Q: A tryptophan on a loop stands out at this site on the target, a DinB-like domain-containing protein from Actinomycetota. The binder is a nanobody, and both chains are numbered sequentially.

Target: MSEQLDLFDRHTNEFLDALALIPDIKRKISIGGEWSAAFIVHHTADVEVQFAARYLLLLGAENPPLIFFDENLYPDRLDYAGRTLSKSLAAIVGIRTMMSETLGKLQSADWDRTMTHGDGKTATLSRLVEKADGHIVSHTEQLRSLAALL

Starting binder: QVQLQESGGGLVQAGGSLRVSCAASGRPYFVNSMAWFRQAPGKEREFLAAMTDSGNERYGDSVRGRFTISRDYAKNSVDLQLDGLRPEDTAVYYCAAQKRPLLSPDPDDYDYWGQGTQVTVSS

Folding the sequences together gives this model.
């Protein structure tokens, strides 16, 4: 678990470093129908919010239901085009640093706590954290690839 | 362009397990949903499972409870764990991907396809 959290913290910093490769003036540029850097940051922030809510629900209840979210609806309904990039970025950093501290204090057994999908399958805290961490890693690489094209 | 390559197929006895993997290359971070389908001879492609970029999952009715989709971020792959295999699970298993973060069971919604991996379940 501590190795996983060391990677978790490093992955937060790598996301910031990847974004920093793209000058502010270029962060709304979309190439070939791909997401812009700004879009990626807004999306990542909202997914981080959703996963943090799952961690807290799981830690605060016995086998609670996993609440699905449809990220496809957010760009229009939450106005990603007009959203302030620095606020989404602050949310990513704030959520991940808070959760790194919270998760770092857990006992080994806490990582095996579960929540239940609507189809009856369970997800452990360990798996949920792994999914969220892998998600930001994927978007870090997406930012690096975009930077190479700009 | 995104390129998908399946692996892990093979021959297995009924009741057994197998793990198929789908590696994405090219520009994989720009696809937002990946799915597994299968096709037996003379049948239409059947939806098995899908996973969005954010980790939301959907399963086809025929495989619910037996198959598990997961993502291996270190290998940049989307895997399907096939448990409780039956002879009727014999098929070519296909990985597919699309740019939108949708959990569509419709093969026509997927932009990229792998070449498939054969899974054969003997009685």
């Amino acid at each position: 678990m501590s190795e996983q959290l060391d990677l978790f913290d490093r992955h937060t910093n790598e996301f910031l470093d990847a974004l920093a490769l793209i000058p502010d003036i270029k962060r709304k540029i979309s190439i070939g129908g791909e997401w812009s850097a700004a879009f990626i940051v807004h999306h990542t922030a909202d997914v981080e919010v959703q996963f943090a809510a799952r961690y807290l629900l799981l830690l605060g209840a016995e086998n609670p239901p996993l609440i699905f979210f449809d990220e496809n609806l957010y760009p229009d309904r939450l106005d990603y085009a007009g959203r302030t990039l620095s606020k989404s970025l602050a949310a990513i950093v704030g959520i991940r640093t808070m959760m790194s501290e919270t998760l770092g204090k857990l006992q080994s057994a806490d990582w095996d706590r579960t929540m239940t999908h609507g189809d009856g399958k369970t997800a452990t805290l360990s798996r949920l954290v792994e999914k969220a961490d892998g998600h930001i890693v994927s978007h870090t690489e997406q930012l690096r690839s975009l930077a190479a094209l700009l | 362009q995104v390129q998908l390559q399946e692996s892990g197929g093979g021959l297995v006895q009924a009741g057994g397990s197998l793990r198929v993997s789908c590696a994405a290359s090219g520009r994989p971070y720009f696809v937002n949903s990946m799915a597994w389908f299968r096709q037996a001879p003379g049948k239409e492609r059947e939806f098995l499972a899908a996973m969005t970029d954010s980790g939301n999952e959907r399963y086809g009715d025929s495989v619910r409870g037996r198959f598990t989709i997961s993502r291996d971020y270190a290998k940049n792959s989307v895997d399907l764990q096939l448990d409780g295999l039956r002879p009727e699970d014999t098929a070519v298993y296909y990985c597919a991907a699309q740019k939108r973060p949708l959990l569509s069971p419709d093969p026509d919604d997927y932009d990229y396809w792998g070449q498939g991996t054969q899974v054969t379940v003997s009685s």

What are the answers based on?

A: Structures and binding effects alike come from computation, with nothing measured. The starting binder has no reliably predicted position on the target.

Q: Suppose D53G is introduced into the binder's CDR2. What happens to binding?

A: It is predicted to improve greatly, making this the best design so far. The binder now settles into place, with G53 just brushing the target's H135. Glycine adds almost no contact, so the benefit probably comes from removing a charged side chain or freeing the backbone.

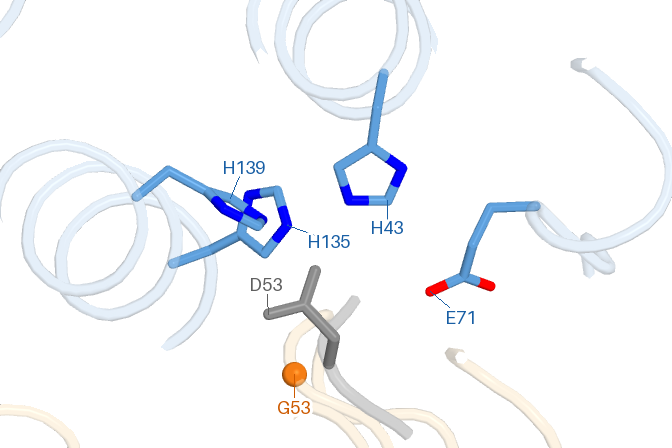
D53G beside target H43, E71, H135 and H139, with the old side chain gray, the new one orange and target residues blue. Dashes in these pictures mark polar contacts in a single prediction; the discussion ignores those that don't recur across predictions.

Q: Is binding increased, decreased or unchanged by G53H?

A: Sharply decreased, in the prediction. The light touch on the target's H135 goes, along with any dependable placement. Since aspartate also fares poorly, there may be little room for a side chain here.

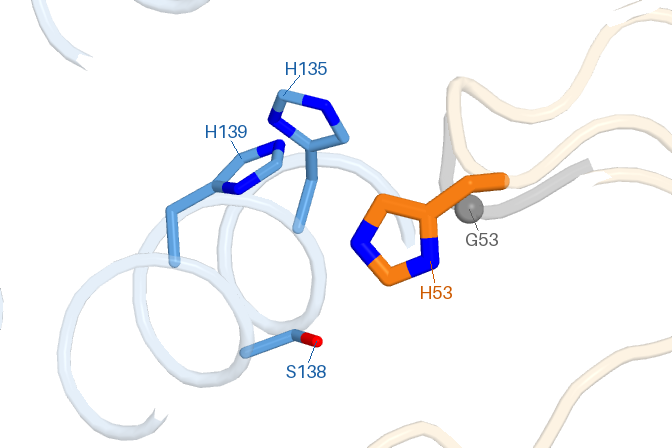
G53H with target H135, S138 and H139.

Q: Is P101N, in CDR3, better, worse or a tie?

A: Much worse, as modelled. P101 rests against the target's W35, E71 and N72, whereas the mutant finds no clear fit. Proline stiffens the loop and offers the tryptophan a nonpolar ring, both of which asparagine would likely sacrifice.

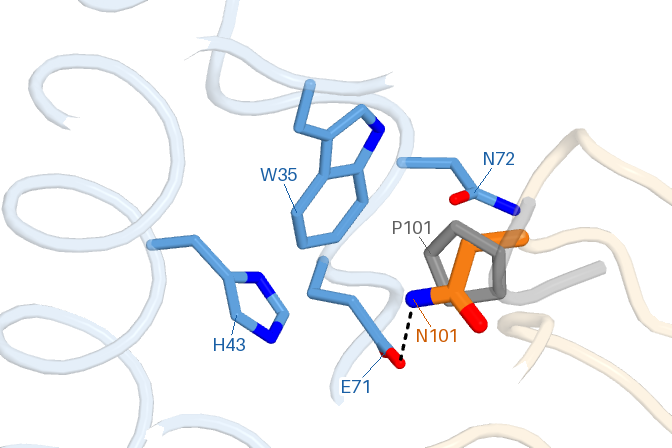
P101N with target W35, H43, E71 and N72.

Q: Would the CDR1 mutant N32T improve on the best design so far?

A: No, it is a large predicted setback. N32 only grazes the target's W35, H43 and H139, yet with threonine the complex becomes uncertain. Such faint contacts do not explain the loss, though branching near the backbone might disturb the loop.

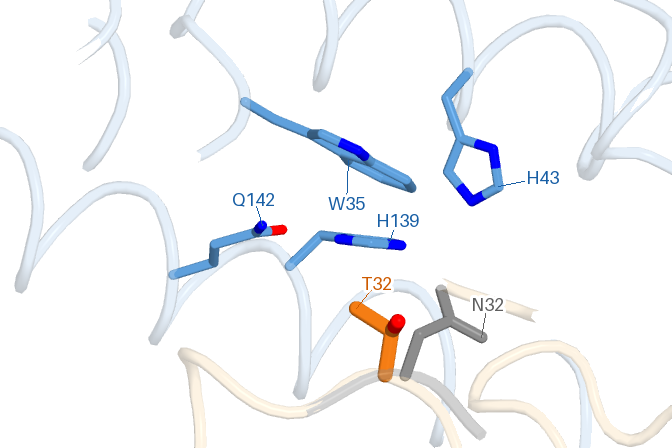
N32T with target W35, H43, H139 and Q142.

Q: Does S54P, in CDR2, reduce affinity?

A: Yes, predicted affinity falls steeply. S54 lies against the target's V47 and F69 and hydrogen-bonds to E71, but the mutant has no settled position. Proline lacks both a hydroxyl and a backbone NH, and may also bend the loop unfavorably.

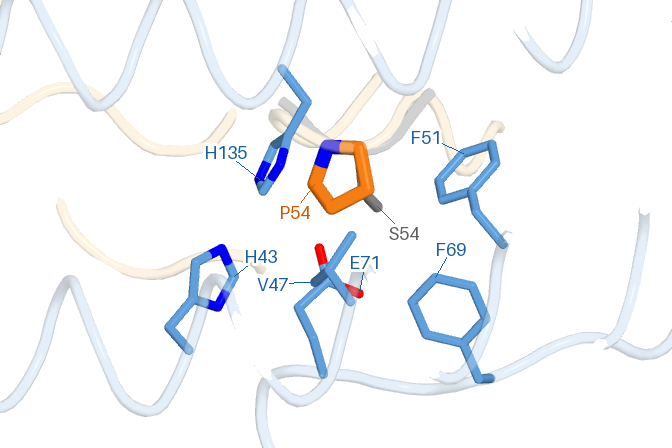
S54P with target V47, F69, E71 and H135.

Q: Suppose F30L, Y59E and L102N go in together. What follows?

A: Binding is expected to weaken greatly. On the target, Q142 meets the binder's F30 in CDR1, K121 hydrogen-bonds to Y59 in CDR2, and N72 meets L102 in CDR3. The mutant no longer docks convincingly, and no single substitution can be blamed.

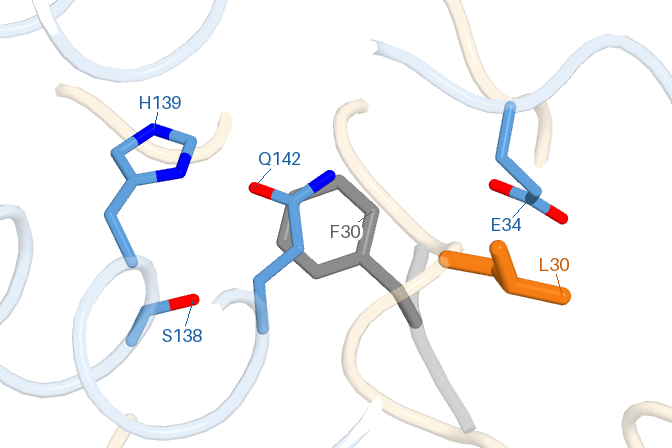
F30L, laid onto the earlier design's pose, with target E34, S138, H139 and Q142.

Q: How would you classify the effect of P101D?

A: As a large predicted decrease. Proline's fit against the target's W35, E71 and N72 gives way to an undefined arrangement. As with asparagine, losing the ring probably matters, and a negative charge near E71 could add to the cost.

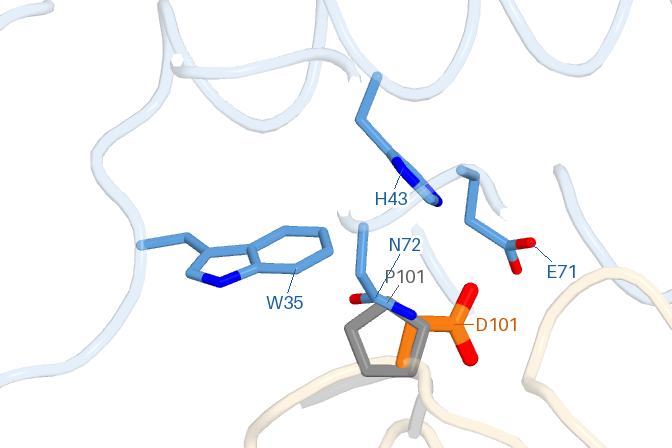
P101D with target W35, H43, E71 and N72.

Q: Better, worse or a tie for F30Q?

A: Far worse, by prediction. F30 leans on the target's Q142, while the glutamine mutant cannot be placed with confidence. A flexible amide seems a poor replacement in this setting, though that does not show an aromatic ring is required.

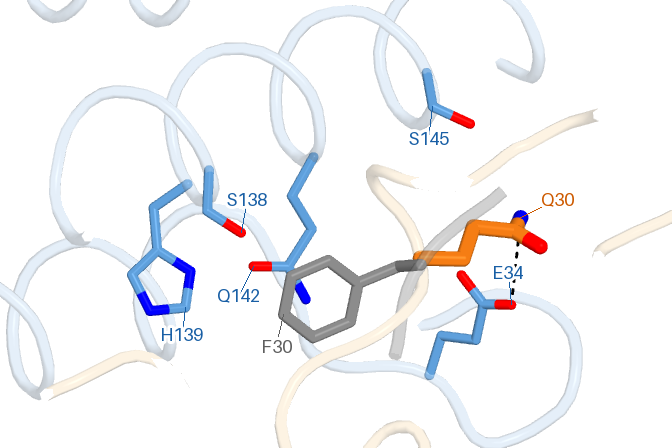
F30Q with target E34, Q142 and S145.

Q: Would switching to Y29N, in CDR1, be an improvement?

A: No, the prediction is a major setback. Y29 makes only glancing contact with the target's S145, but asparagine leaves the binder without a reliable fit. That contact alone cannot account for the result.

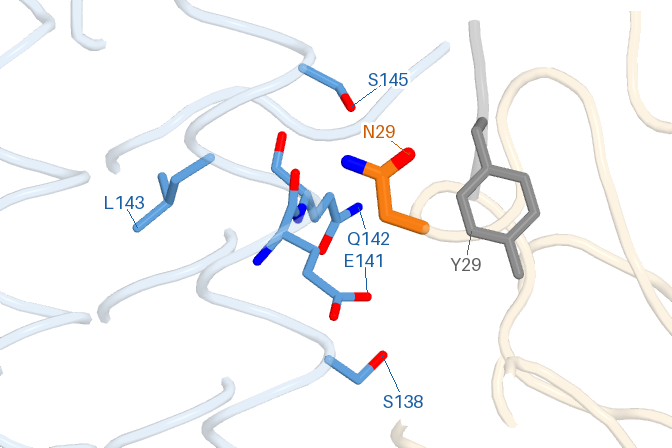
Y29N, laid onto the earlier design's pose, with target S138, E141, Q142 and S145.

Q: Does L102K lower affinity?

A: No, it raises predicted affinity and gives the best design so far. Leucine sits against the target's N72, which lysine hardly reaches. Elsewhere, the binder's R27 gains a salt bridge to the target's E34, while its S54 loses contact with F69. The benefit may come from a shift in how the binder sits.

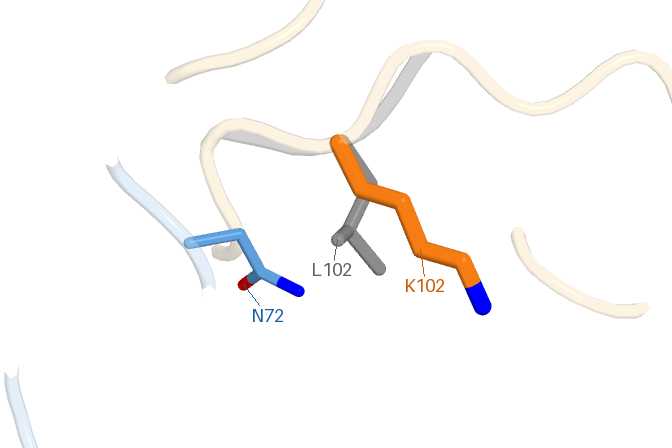
L102K with target N72.

Q: Suppose CDR2 takes G53N, S54Y and G55Y at once. What happens?

A: Binding would probably weaken severely. Beforehand, G53 skims the target's H135, S54 contacts V47 and H135 and hydrogen-bonds to E71, and the G55 backbone hydrogen-bonds to K131. Afterwards there is no trustworthy placement. Larger side chains plausibly crowd this turn, though their separate effects are unknown.

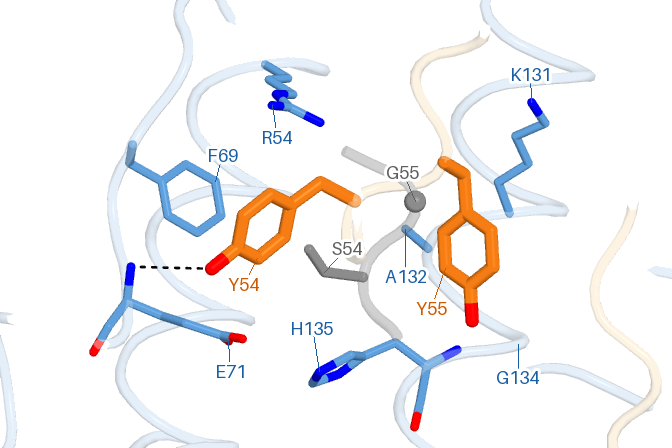
S54Y and G55Y with target R54, F69, E71, K131 and H135.

Q: Do F30T, E57Y and K102S together increase binding, decrease it or leave it unchanged?

A: They increase predicted binding, and this becomes the best design so far. T30 keeps phenylalanine's contact with the target's E34 but gives up Q142 and S145. In CDR2, E57's salt bridges to K121 and K131 are traded for a tyrosine that lies against H117 and D119 and hydrogen-bonds to both. S102 sits closer against N72 than lysine does.

Elsewhere in the binder, R27 gains packing and a hydrogen bond with the target's S145, N32 settles against W35, and G55 loses its bond to K131. The smaller threonine may make room for R27, but the credit belongs to the set.

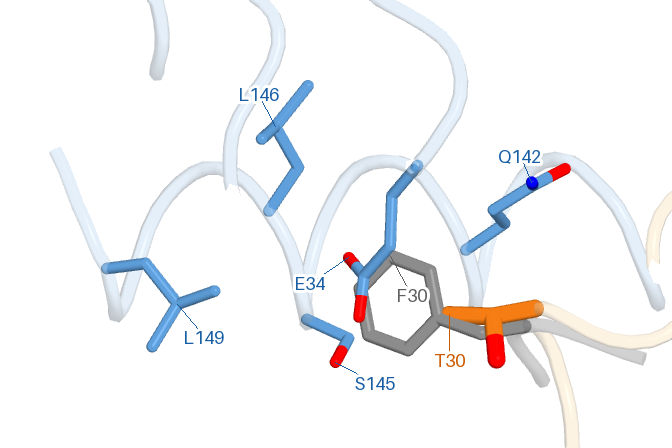
F30T with target E34, Q142, S145 and L149.

Q: Is R27K, in CDR1, better, worse or tied?

A: Much worse, computationally. R27 forms a salt bridge with the target's E34, hydrogen-bonds to S145 and lies along S145 and L149. Lysine holds no lasting contact. The binder's Y29 picks up S145, but its N32 loses W35 and its Y59 loses the bond to K121. Charge alone seems insufficient without arginine's reach and broad hydrogen-bonding tip.

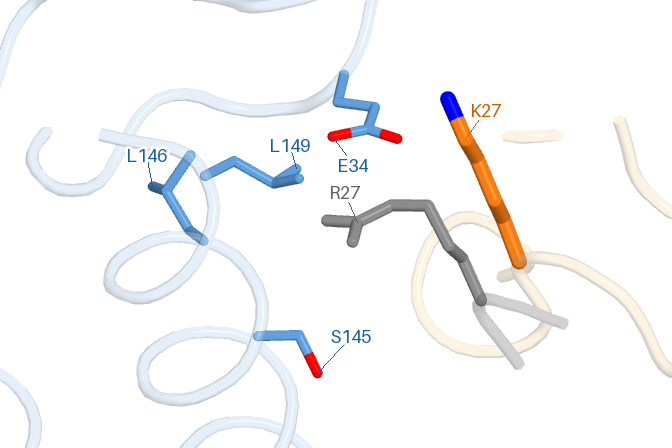
R27K with target E34, S145 and L149.

Q: Would combining Y29R, K99M and P101A improve the design?

A: No, a large setback is expected. Y29 now covers the target's S138, E141 and Q142. In CDR3, K99 hydrogen-bonds to the backbone of G32 and touches G33, while P101 nestles among W35, H43, E71 and N72. The mutant has no well-defined fit. Losing either ring or lysine's amine could contribute, but the effects cannot be separated.

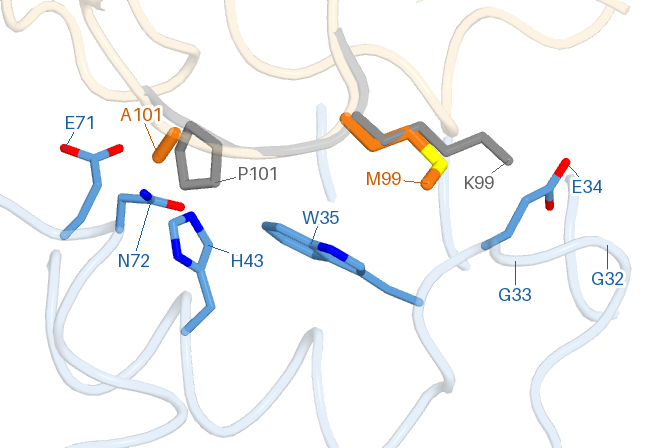
P101A and K99M, laid onto the earlier design's pose, with target G32, G33, W35, H43, E71 and N72.

Q: Does R27W reduce affinity?

A: Yes, heavily, in the prediction. Arginine's contacts with the target's E34, S145 and L149 disappear as the placement becomes uncertain. Tryptophan offers bulk but no salt bridge. Taken with lysine, this suggests that both arginine's charge and its shape matter.

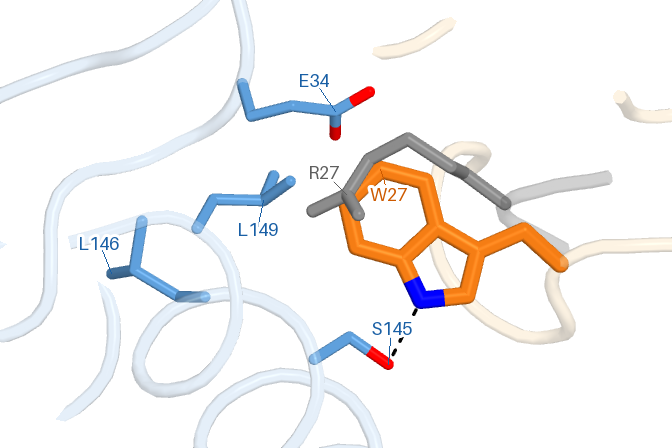
R27W with target E34, S145 and L149.

Q: Which design is best overall?

A: The one carrying F30T, D53G, E57Y and L102S. It has a confidently modelled interface and is predicted to bind far better than the start.

Final binder: QVQLQESGGGLVQAGGSLRVSCAASGRPYTVNSMAWFRQAPGKEREFLAAMTGSGNYRYGDSVRGRFTISRDYAKNSVDLQLDGLRPEDTAVYYCAAQKRPSLSPDPDDYDYWGQGTQVTVSS

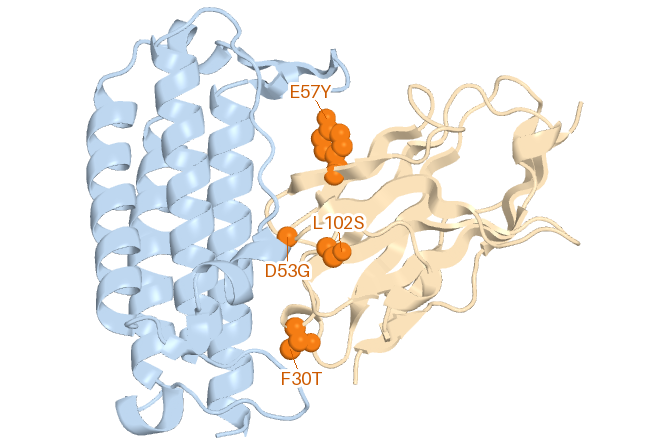
The final complex, with the target pale blue, the binder pale orange and side chains that differ from the start as orange spheres.

Q: What does this target want from a binder?

A: In CDR1, the predictions favor arginine at 27 to span the target's E34, S145 and L149, tyrosine at 29 along the Q142 helix, and asparagine at 32 beside W35. In CDR2, they favor glycine at 53 and serine at 54 near H135, with S54 and N56 hydrogen-bonding to the target's E71 and Y59 to K121. In CDR3, they favor proline at 101 against W35, with K99 reaching the target's G32 backbone. T30, Y57 and S102 are supported only as a group, while N56, Y59 and K99 are never tested alone.

The predictions argue against bulk in the turn from 53 to 55, proline at 54, asparagine or aspartate at 101, and lysine or tryptophan at 27. Lightly touching residues also deserve care, since substitutions at 29 and 32 cost far more than their contacts suggest.